Designing a minibinder against an ArnR1-like winged helix-turn-helix protein

The target was an ArnR1-like winged helix-turn-helix domain-containing protein from Nitrososphaerota.

Target sequence: MKYRSRTDIFASILQSANNPKGVGITTIMYKSFLSHYQLKKYLSIMLENDLIKLEAEEHLYKITEKGLRFLQLFSNINELIDTTKEYNI

Starting binder: SEEEEEEIDEEQEEILDALEDKIDYLEERVEDDSESVFDLFLELMEAFQNLAETVTNKKVKKRLLRVARRLMRIMQQ

The two are predicted to dock like this:
Amino acid sequence: MKYRSRTDIFASILQSANNPKGVGITTIMYKSFLSHYQLKKYLSIMLENDLIKLEAEEHLYKITEKGLRFLQLFSNINELIDTTKEYNI
Amino acid sequence: SEEEEEEIDEEQEEILDALEDKIDYLEERVEDDSESVFDLFLELMEAFQNLAETVTNKKVKKRLLRVARRLMRIMQQ
Repeated sequence: MKYRSRTDIFASILQSANNPKGVGITTIMYKSFLSHYQLKKYLSIMLENDLIKLEAEEHLYKITEKGLRFLQLFSNINELIDTTKEYNI
Repeated sequence: SEEEEEEIDEEQEEILDALEDKIDYLEERVEDDSESVFDLFLELMEAFQNLAETVTNKKVKKRLLRVARRLMRIMQQ
């Protein structure tokens, strides 16, 4: 099952990379349900926009402060929309 | 008081007007995938959250939720 929006995909990638030691690309692929080509395209955009950073020597991705802010806003706004629909989460 | 509430409601609707103008702009440019598109999207989420913390009027709240749904779908393929 694929995610419906690019925003949902960005959030999924950020959540997958939210590890203090960083995460490798294979872990992100697995957790976000993306193919290697799809993930490389999204990571390119996210790196350019400073949502995520690559520790090149270790080939590990880490979420940035901007990425964390994006994830926080994404979560808060979706919760507001879901609360209006009410009940069960 | 009732006039103060109406003034607040009108100000909040003006903010929503401005947000929707920026959403219109972003929707036209979303296919470019430029850094300015993403920075604007983040700014819109932040402005929306700030506005949402203050809205109490039911009519304004209903519009705010429509704008929120529109914003969260903006990068949909």

All structures and binding changes were computed predictions, not laboratory measurements.

Put simply, L42I+K61F made the binder stick more tightly than the starting design in the prediction. In binder helix 2, Ile42 lay against the target's Lys66 and Phe70, as leucine had. In helix 3, Lys61 had only grazed target Leu80, whereas Phe61 rested on target Thr84, perhaps burying more nonpolar surface. This variant became the incumbent, the design to build on.

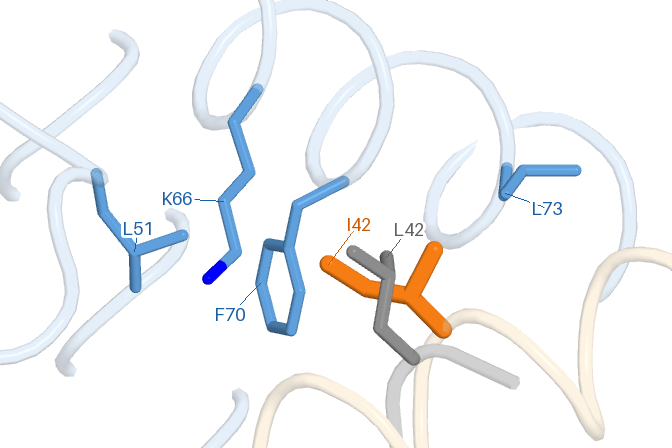
L42I with target Leu51, Lys66, Phe70 and Leu73, the old side chain in gray, the new in orange and the target in blue. These views use one predicted model apiece and draw its polar contacts as dashes; a bond that most other predictions lack is treated as absent in the text.

When the binder also carried F38Y+L65Q, its predicted affinity rose sharply. In helix 2, Tyr38 gave up the target's Leu51 and Phe70 but kept Phe10, Ile45 and Asn49 and hydrogen-bonded to Arg6. In helix 3, Gln65 traded leucine's nonpolar contacts for a hydrogen bond to the target's Leu80 backbone, while binder Phe61 moved from target Thr84 to Tyr87. Either new polar group may have helped, and both were kept.

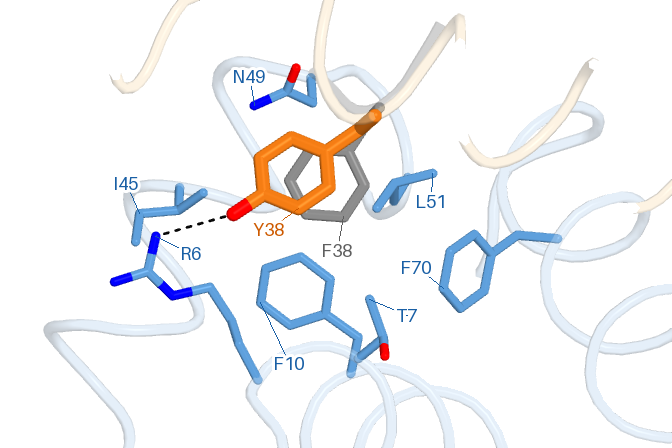
F38Y with target Arg6, Phe10, Ile45, Asn49, Leu51 and Phe70.

Following Y38S+M72H, the complex showed impaired binding in the model. Tiny Ser38 only brushed target Asn49. In helix 3, Met72 had touched the target's Phe74, Ile77 and Ile81, but the more polar His72 reached only Ile81. The binder settled differently, plausibly because both hydrophobic patches were poorly covered, and the incumbent stayed.

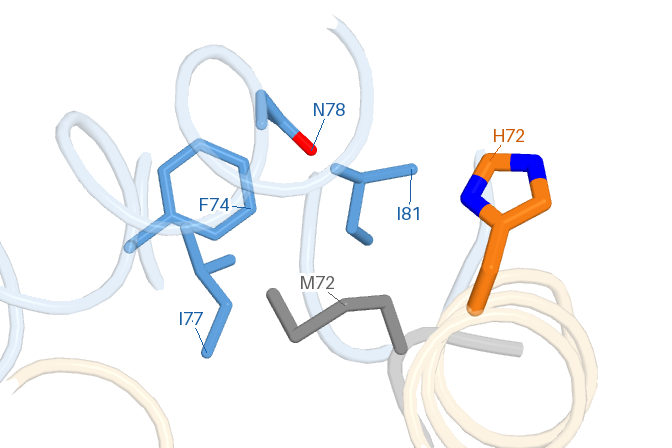
M72H with target Phe74, Ile77, Asn78 and Ile81.

The binder with Q49N+V55D was expected to bind far less avidly than the incumbent. Binder Asn49, in helix 2, kept glutamine's contact with target Leu73 and hydrogen bond to target Asn76. Loop position 55 made no lasting contact with either side chain. Binder Met45 lost target Phe74, but the contacts hardly explained so large a fall. The pair was dropped.

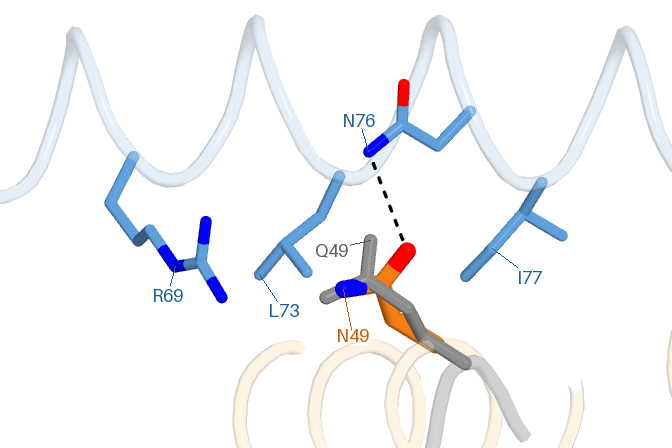
Q49N with target Arg69, Leu73, Asn76 and Ile77.

F41I+V55I appeared to compromise predicted binding and was discarded. In helix 2, Phe41 had lain against the target's Thr7 and Phe70, and the shorter Ile41 held neither. Binder Ile55 gained a backbone hydrogen bond to target Tyr87, which may have been too little to offset the missing ring.

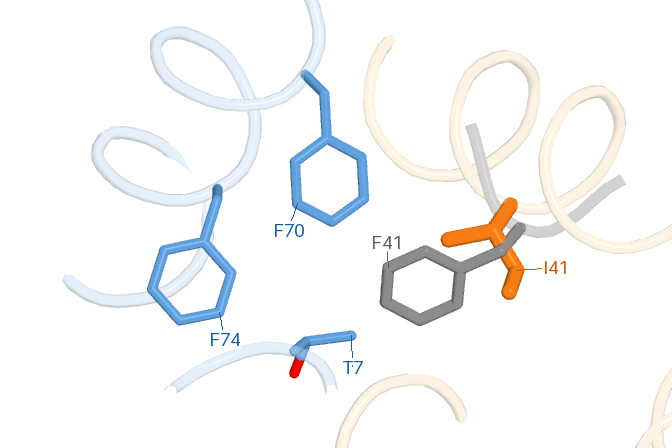
F41I with target Thr7, Phe70 and Phe74.

Given V55A+A68D, computed binding dropped steeply, and the incumbent stood. The complex could not be modelled reliably, so the new contacts were unknown. Binder Ala68, in helix 3, had sat at the edge of the target's Ile77 and Ile81, where a carboxylate would probably be costly to bury, though the loop substitution could also have contributed.

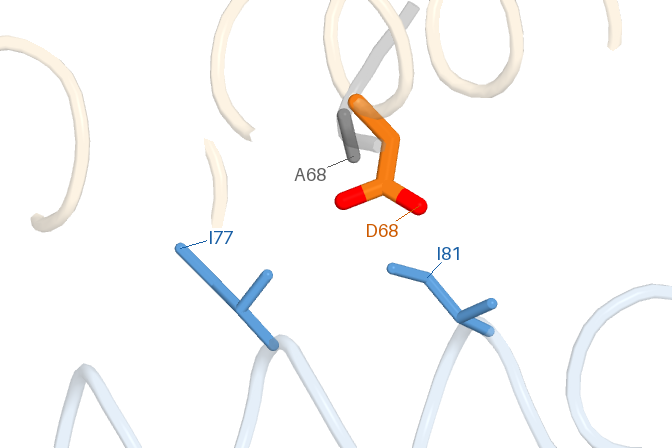
A68D with target Ile77 and Ile81.

E46Q+Q76N made the modelled binder stick more tightly. In helix 2, Gln46 replaced a salt bridge to target Arg69 with a hydrogen bond and stayed against target Leu73. Near the end of helix 3, Gln76 had only skimmed the target's Tyr3 and Ser5. The shorter Asn76 nestled against target Ser5 and Thr7, hydrogen-bonding to the latter's side chain and backbone. That fit was a plausible source of the gain, and the pair was carried forward.

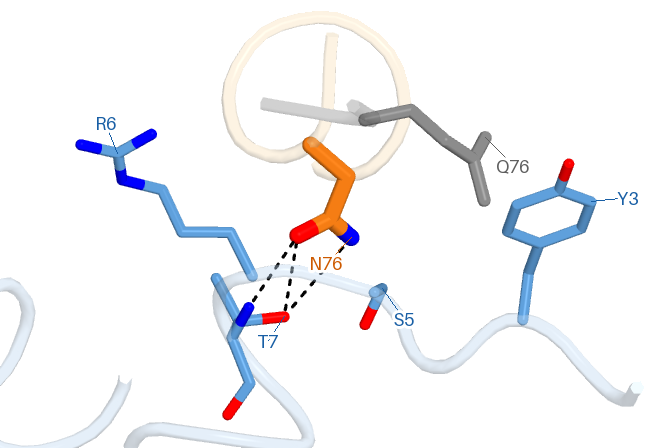
Q76N with target Tyr3, Ser5, Arg6 and Thr7.

With F48M+L64F in the binder, predicted affinity held roughly steady. Met48, in helix 2, made weaker contact with target Ile77 than phenylalanine had, while Phe64, in helix 3, met target Leu80 as leucine had. Both positions remained hydrophobic, which may have sufficed. The incumbent was retained.

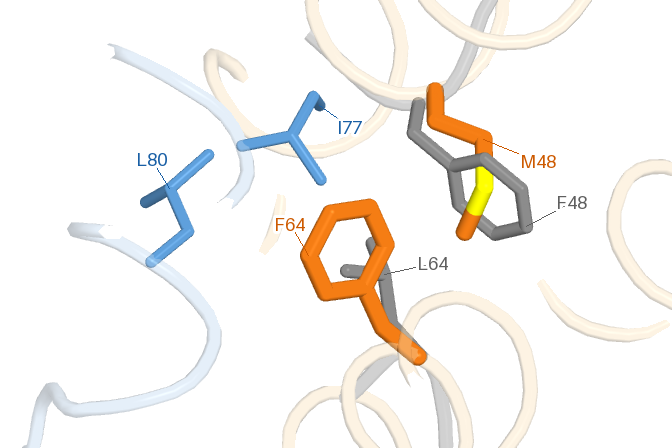
L64F and F48M with target Ile77 and Leu80.

Following Q49H+R69K, the modelled complex showed essentially unchanged binding. Binder His49 preserved the hydrogen bond to target Asn76, a role that either imidazole or amide can fill. In binder helix 3, Lys69 still touched target Ile81 but lost arginine's hydrogen bond to its backbone. Neither substitution was adopted.

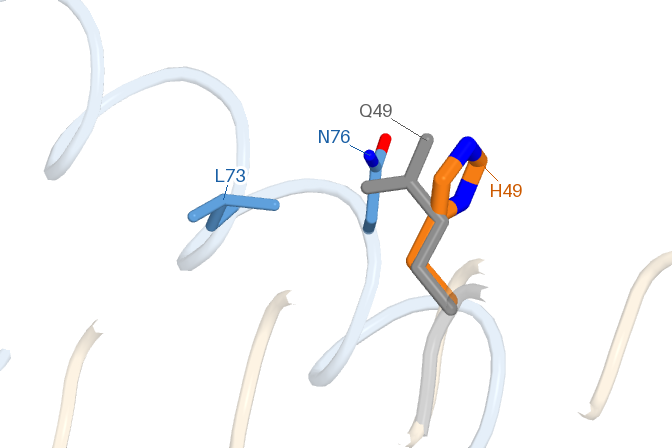
Q49H with target Leu73 and Asn76.

The binder with Y38I+N57D was predicted to bind less avidly than the incumbent, which stayed. Ile38 kept target Asn49 but lost Phe10 and the hydrogen bond to Arg6. In the binder's loop, Asp57 grazed target Tyr87 just as asparagine had. The cost could have come from the lost contacts or the added charge.

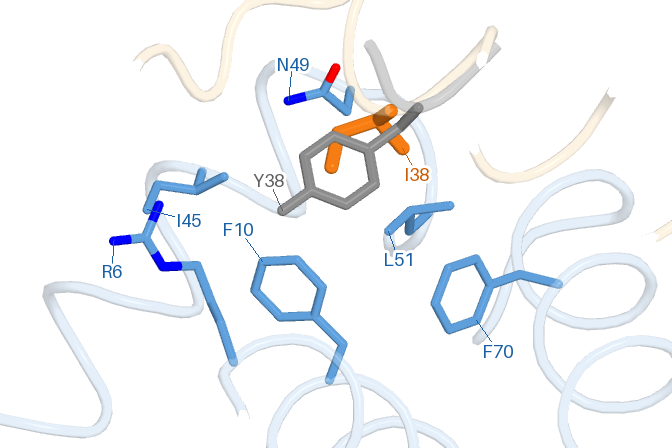
Y38I with target Arg6, Phe10, Ile45, Asn49 and Leu51.

Y38R+L64F appeared to compromise modelled binding severely and was rejected. Arg38 hydrogen-bonded to target Asn49 but left Phe10 and Arg6, and binder Phe41 lost target Thr7. Binder Phe64 still met target Leu80 and had been tolerated earlier, so suspicion fell on placing a positive charge in a partly hydrophobic site beside the target's Arg6.

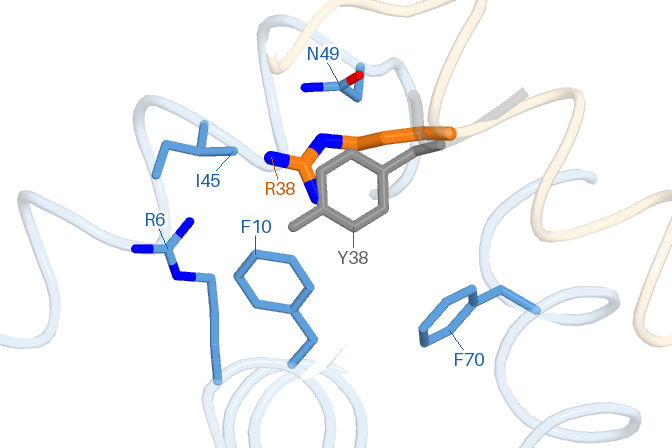
Y38R with target Arg6, Phe10, Ile45, Asn49 and Phe70.

Given Y38I+Q49H, predicted binding stayed about level, and the incumbent remained. Ile38 again lost the target's Arg6 and Phe10, but this time touched Leu51 as well as Asn49. Binder His49 kept the bond to target Asn76. Tyrosine therefore seemed replaceable by another sizeable uncharged residue, and the earlier loss with Y38I may have owed something to N57D.

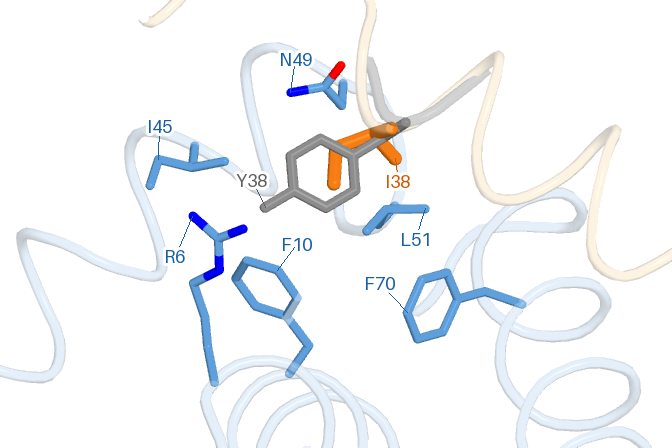
Y38I with target Arg6, Phe10, Asn49, Leu51 and Phe70.

Y38D+D39Q made the binder stick far less tightly in the prediction. Asp38 formed a salt bridge with target Arg6 and touched Phe10, while neighboring Gln39 exchanged a salt bridge to target Lys66 for a hydrogen bond to Asn49. The binder shifted, separating its Phe41 from target Phe70 and its Gln46 from target Arg69. The new ion pair apparently could not repay this disruption of helix 2, and the variant was set aside.

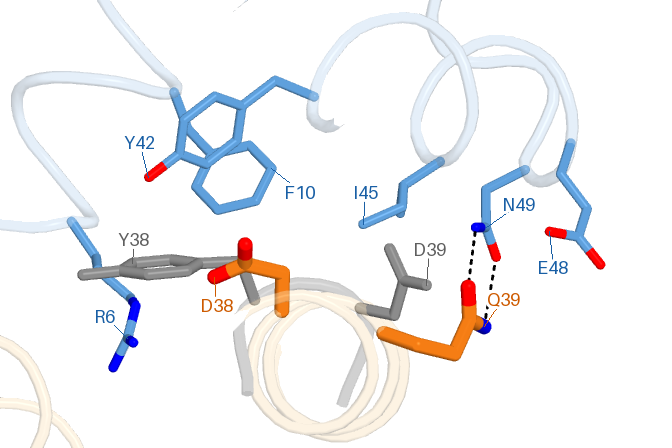
Y38D and D39Q with target Arg6, Phe10, Tyr42, Ile45, Glu48 and Asn49, the old binder laid onto the new pose.

When the binder carried S36G+R69E, its expected affinity barely moved. Loop position 36 had no persistent contact before or after. Binder Glu69 still lay against target Ile81, without the backbone hydrogen bond. Since lysine had also been tolerated, neither that bond nor the sign of the charge seemed important here. The incumbent was unchanged.

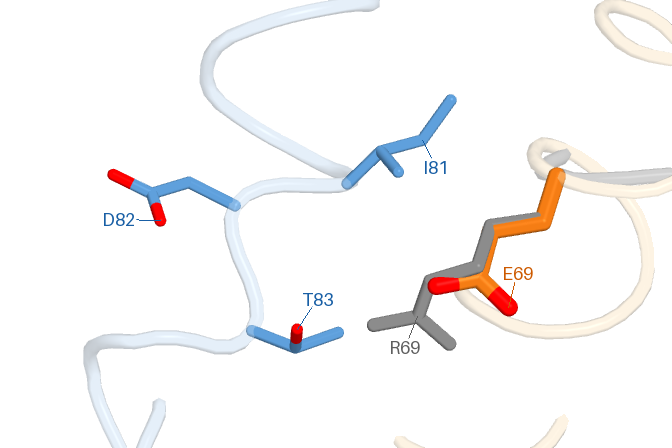
R69E with target Ile81, Asp82 and Thr83.

Following M72R+M75E, the complex showed weaker computed binding, and the pair was not kept. Arg72 retained methionine's contacts, adding a salt bridge to target Asp8 and a hydrogen bond to Asn78. Glu75, also in helix 3, pressed closer to the target's Arg6 and Thr7. However, binder Asn76 lost its hydrogen bonds to target Thr7. That loss, or burying charge among nonpolar residues, may have outweighed the additions.

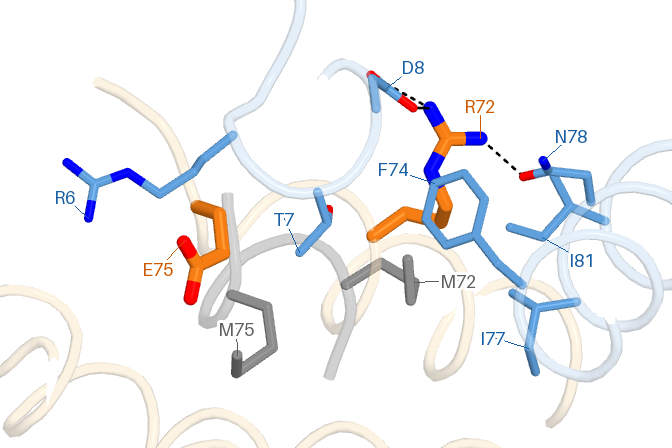
M72R and M75E with target Arg6, Thr7, Asp8, Phe74, Ile77, Asn78 and Ile81.

The binder with F41W+N76D was expected to bind less avidly than the incumbent. Trp41 kept the target's Thr7 and Phe70 and reached Phe74, but binder Met45 lost Phe70. Binder Asp76 hydrogen-bonded to target Ser5 instead of Thr7, perhaps because a carboxylate cannot donate hydrogen bonds as an amide does. Either crowding by the larger ring or the loss of Thr7 bonding could have been responsible, and the pair was dropped.

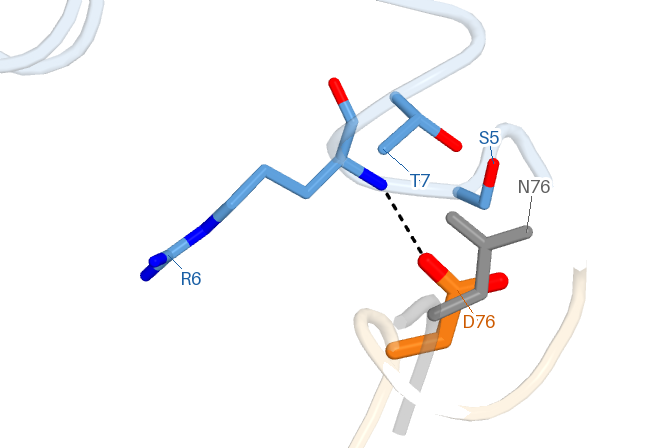
N76D with target Ser5, Arg6 and Thr7.

The best design overall combined F38Y, L42I, E46Q, K61F, L65Q and Q76N, and was predicted to bind far better than the start.

Final binder: SEEEEEEIDEEQEEILDALEDKIDYLEERVEDDSESVYDLFIELMQAFQNLAETVTNKKVFKRLQRVARRLMRIMNQ

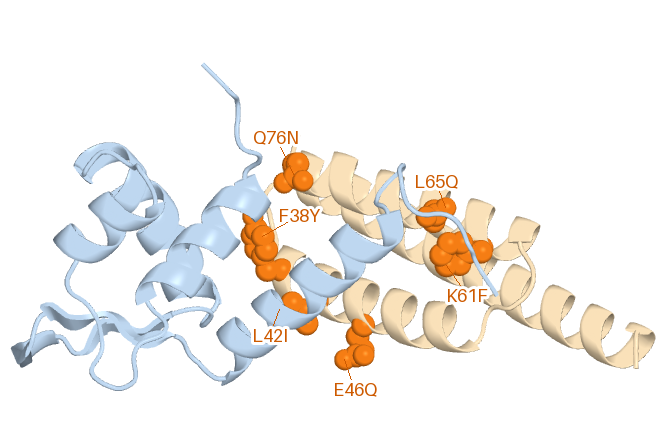
The whole final complex, with the target pale blue, the binder pale orange and side chains differing from the start as orange spheres.

The predictions favored hydrophobic coverage of the target's Phe70, Leu73, Phe74, Ile77, Leu80 and Ile81, supplied chiefly by binder Phe41, Ile42, Met45, Phe48, Phe61, Leu64 and Met72, with a small Ala68. They also favored neutral hydrogen-bonding groups on the binder: Tyr38 toward target Arg6, Gln46 toward Arg69, glutamine or histidine at 49 toward Asn76, Gln65 toward the Leu80 backbone, and Asn76 toward Thr7. Binder Asp39 supplied a salt bridge to target Lys66.

Because substitutions came in pairs, individual assignments remained inferences. Binder positions 48 and 64 accepted other hydrophobic residues, 69 accepted either charge, and 38 accepted isoleucine in one pairing. The predictions disfavored variants with a tiny or charged residue at binder position 38, a smaller or larger replacement for Phe41, a polar residue at 72, aspartate at 68 or 76, or a replacement for Val55. On this largely nonpolar surface, a new salt bridge was no guarantee of tighter predicted binding.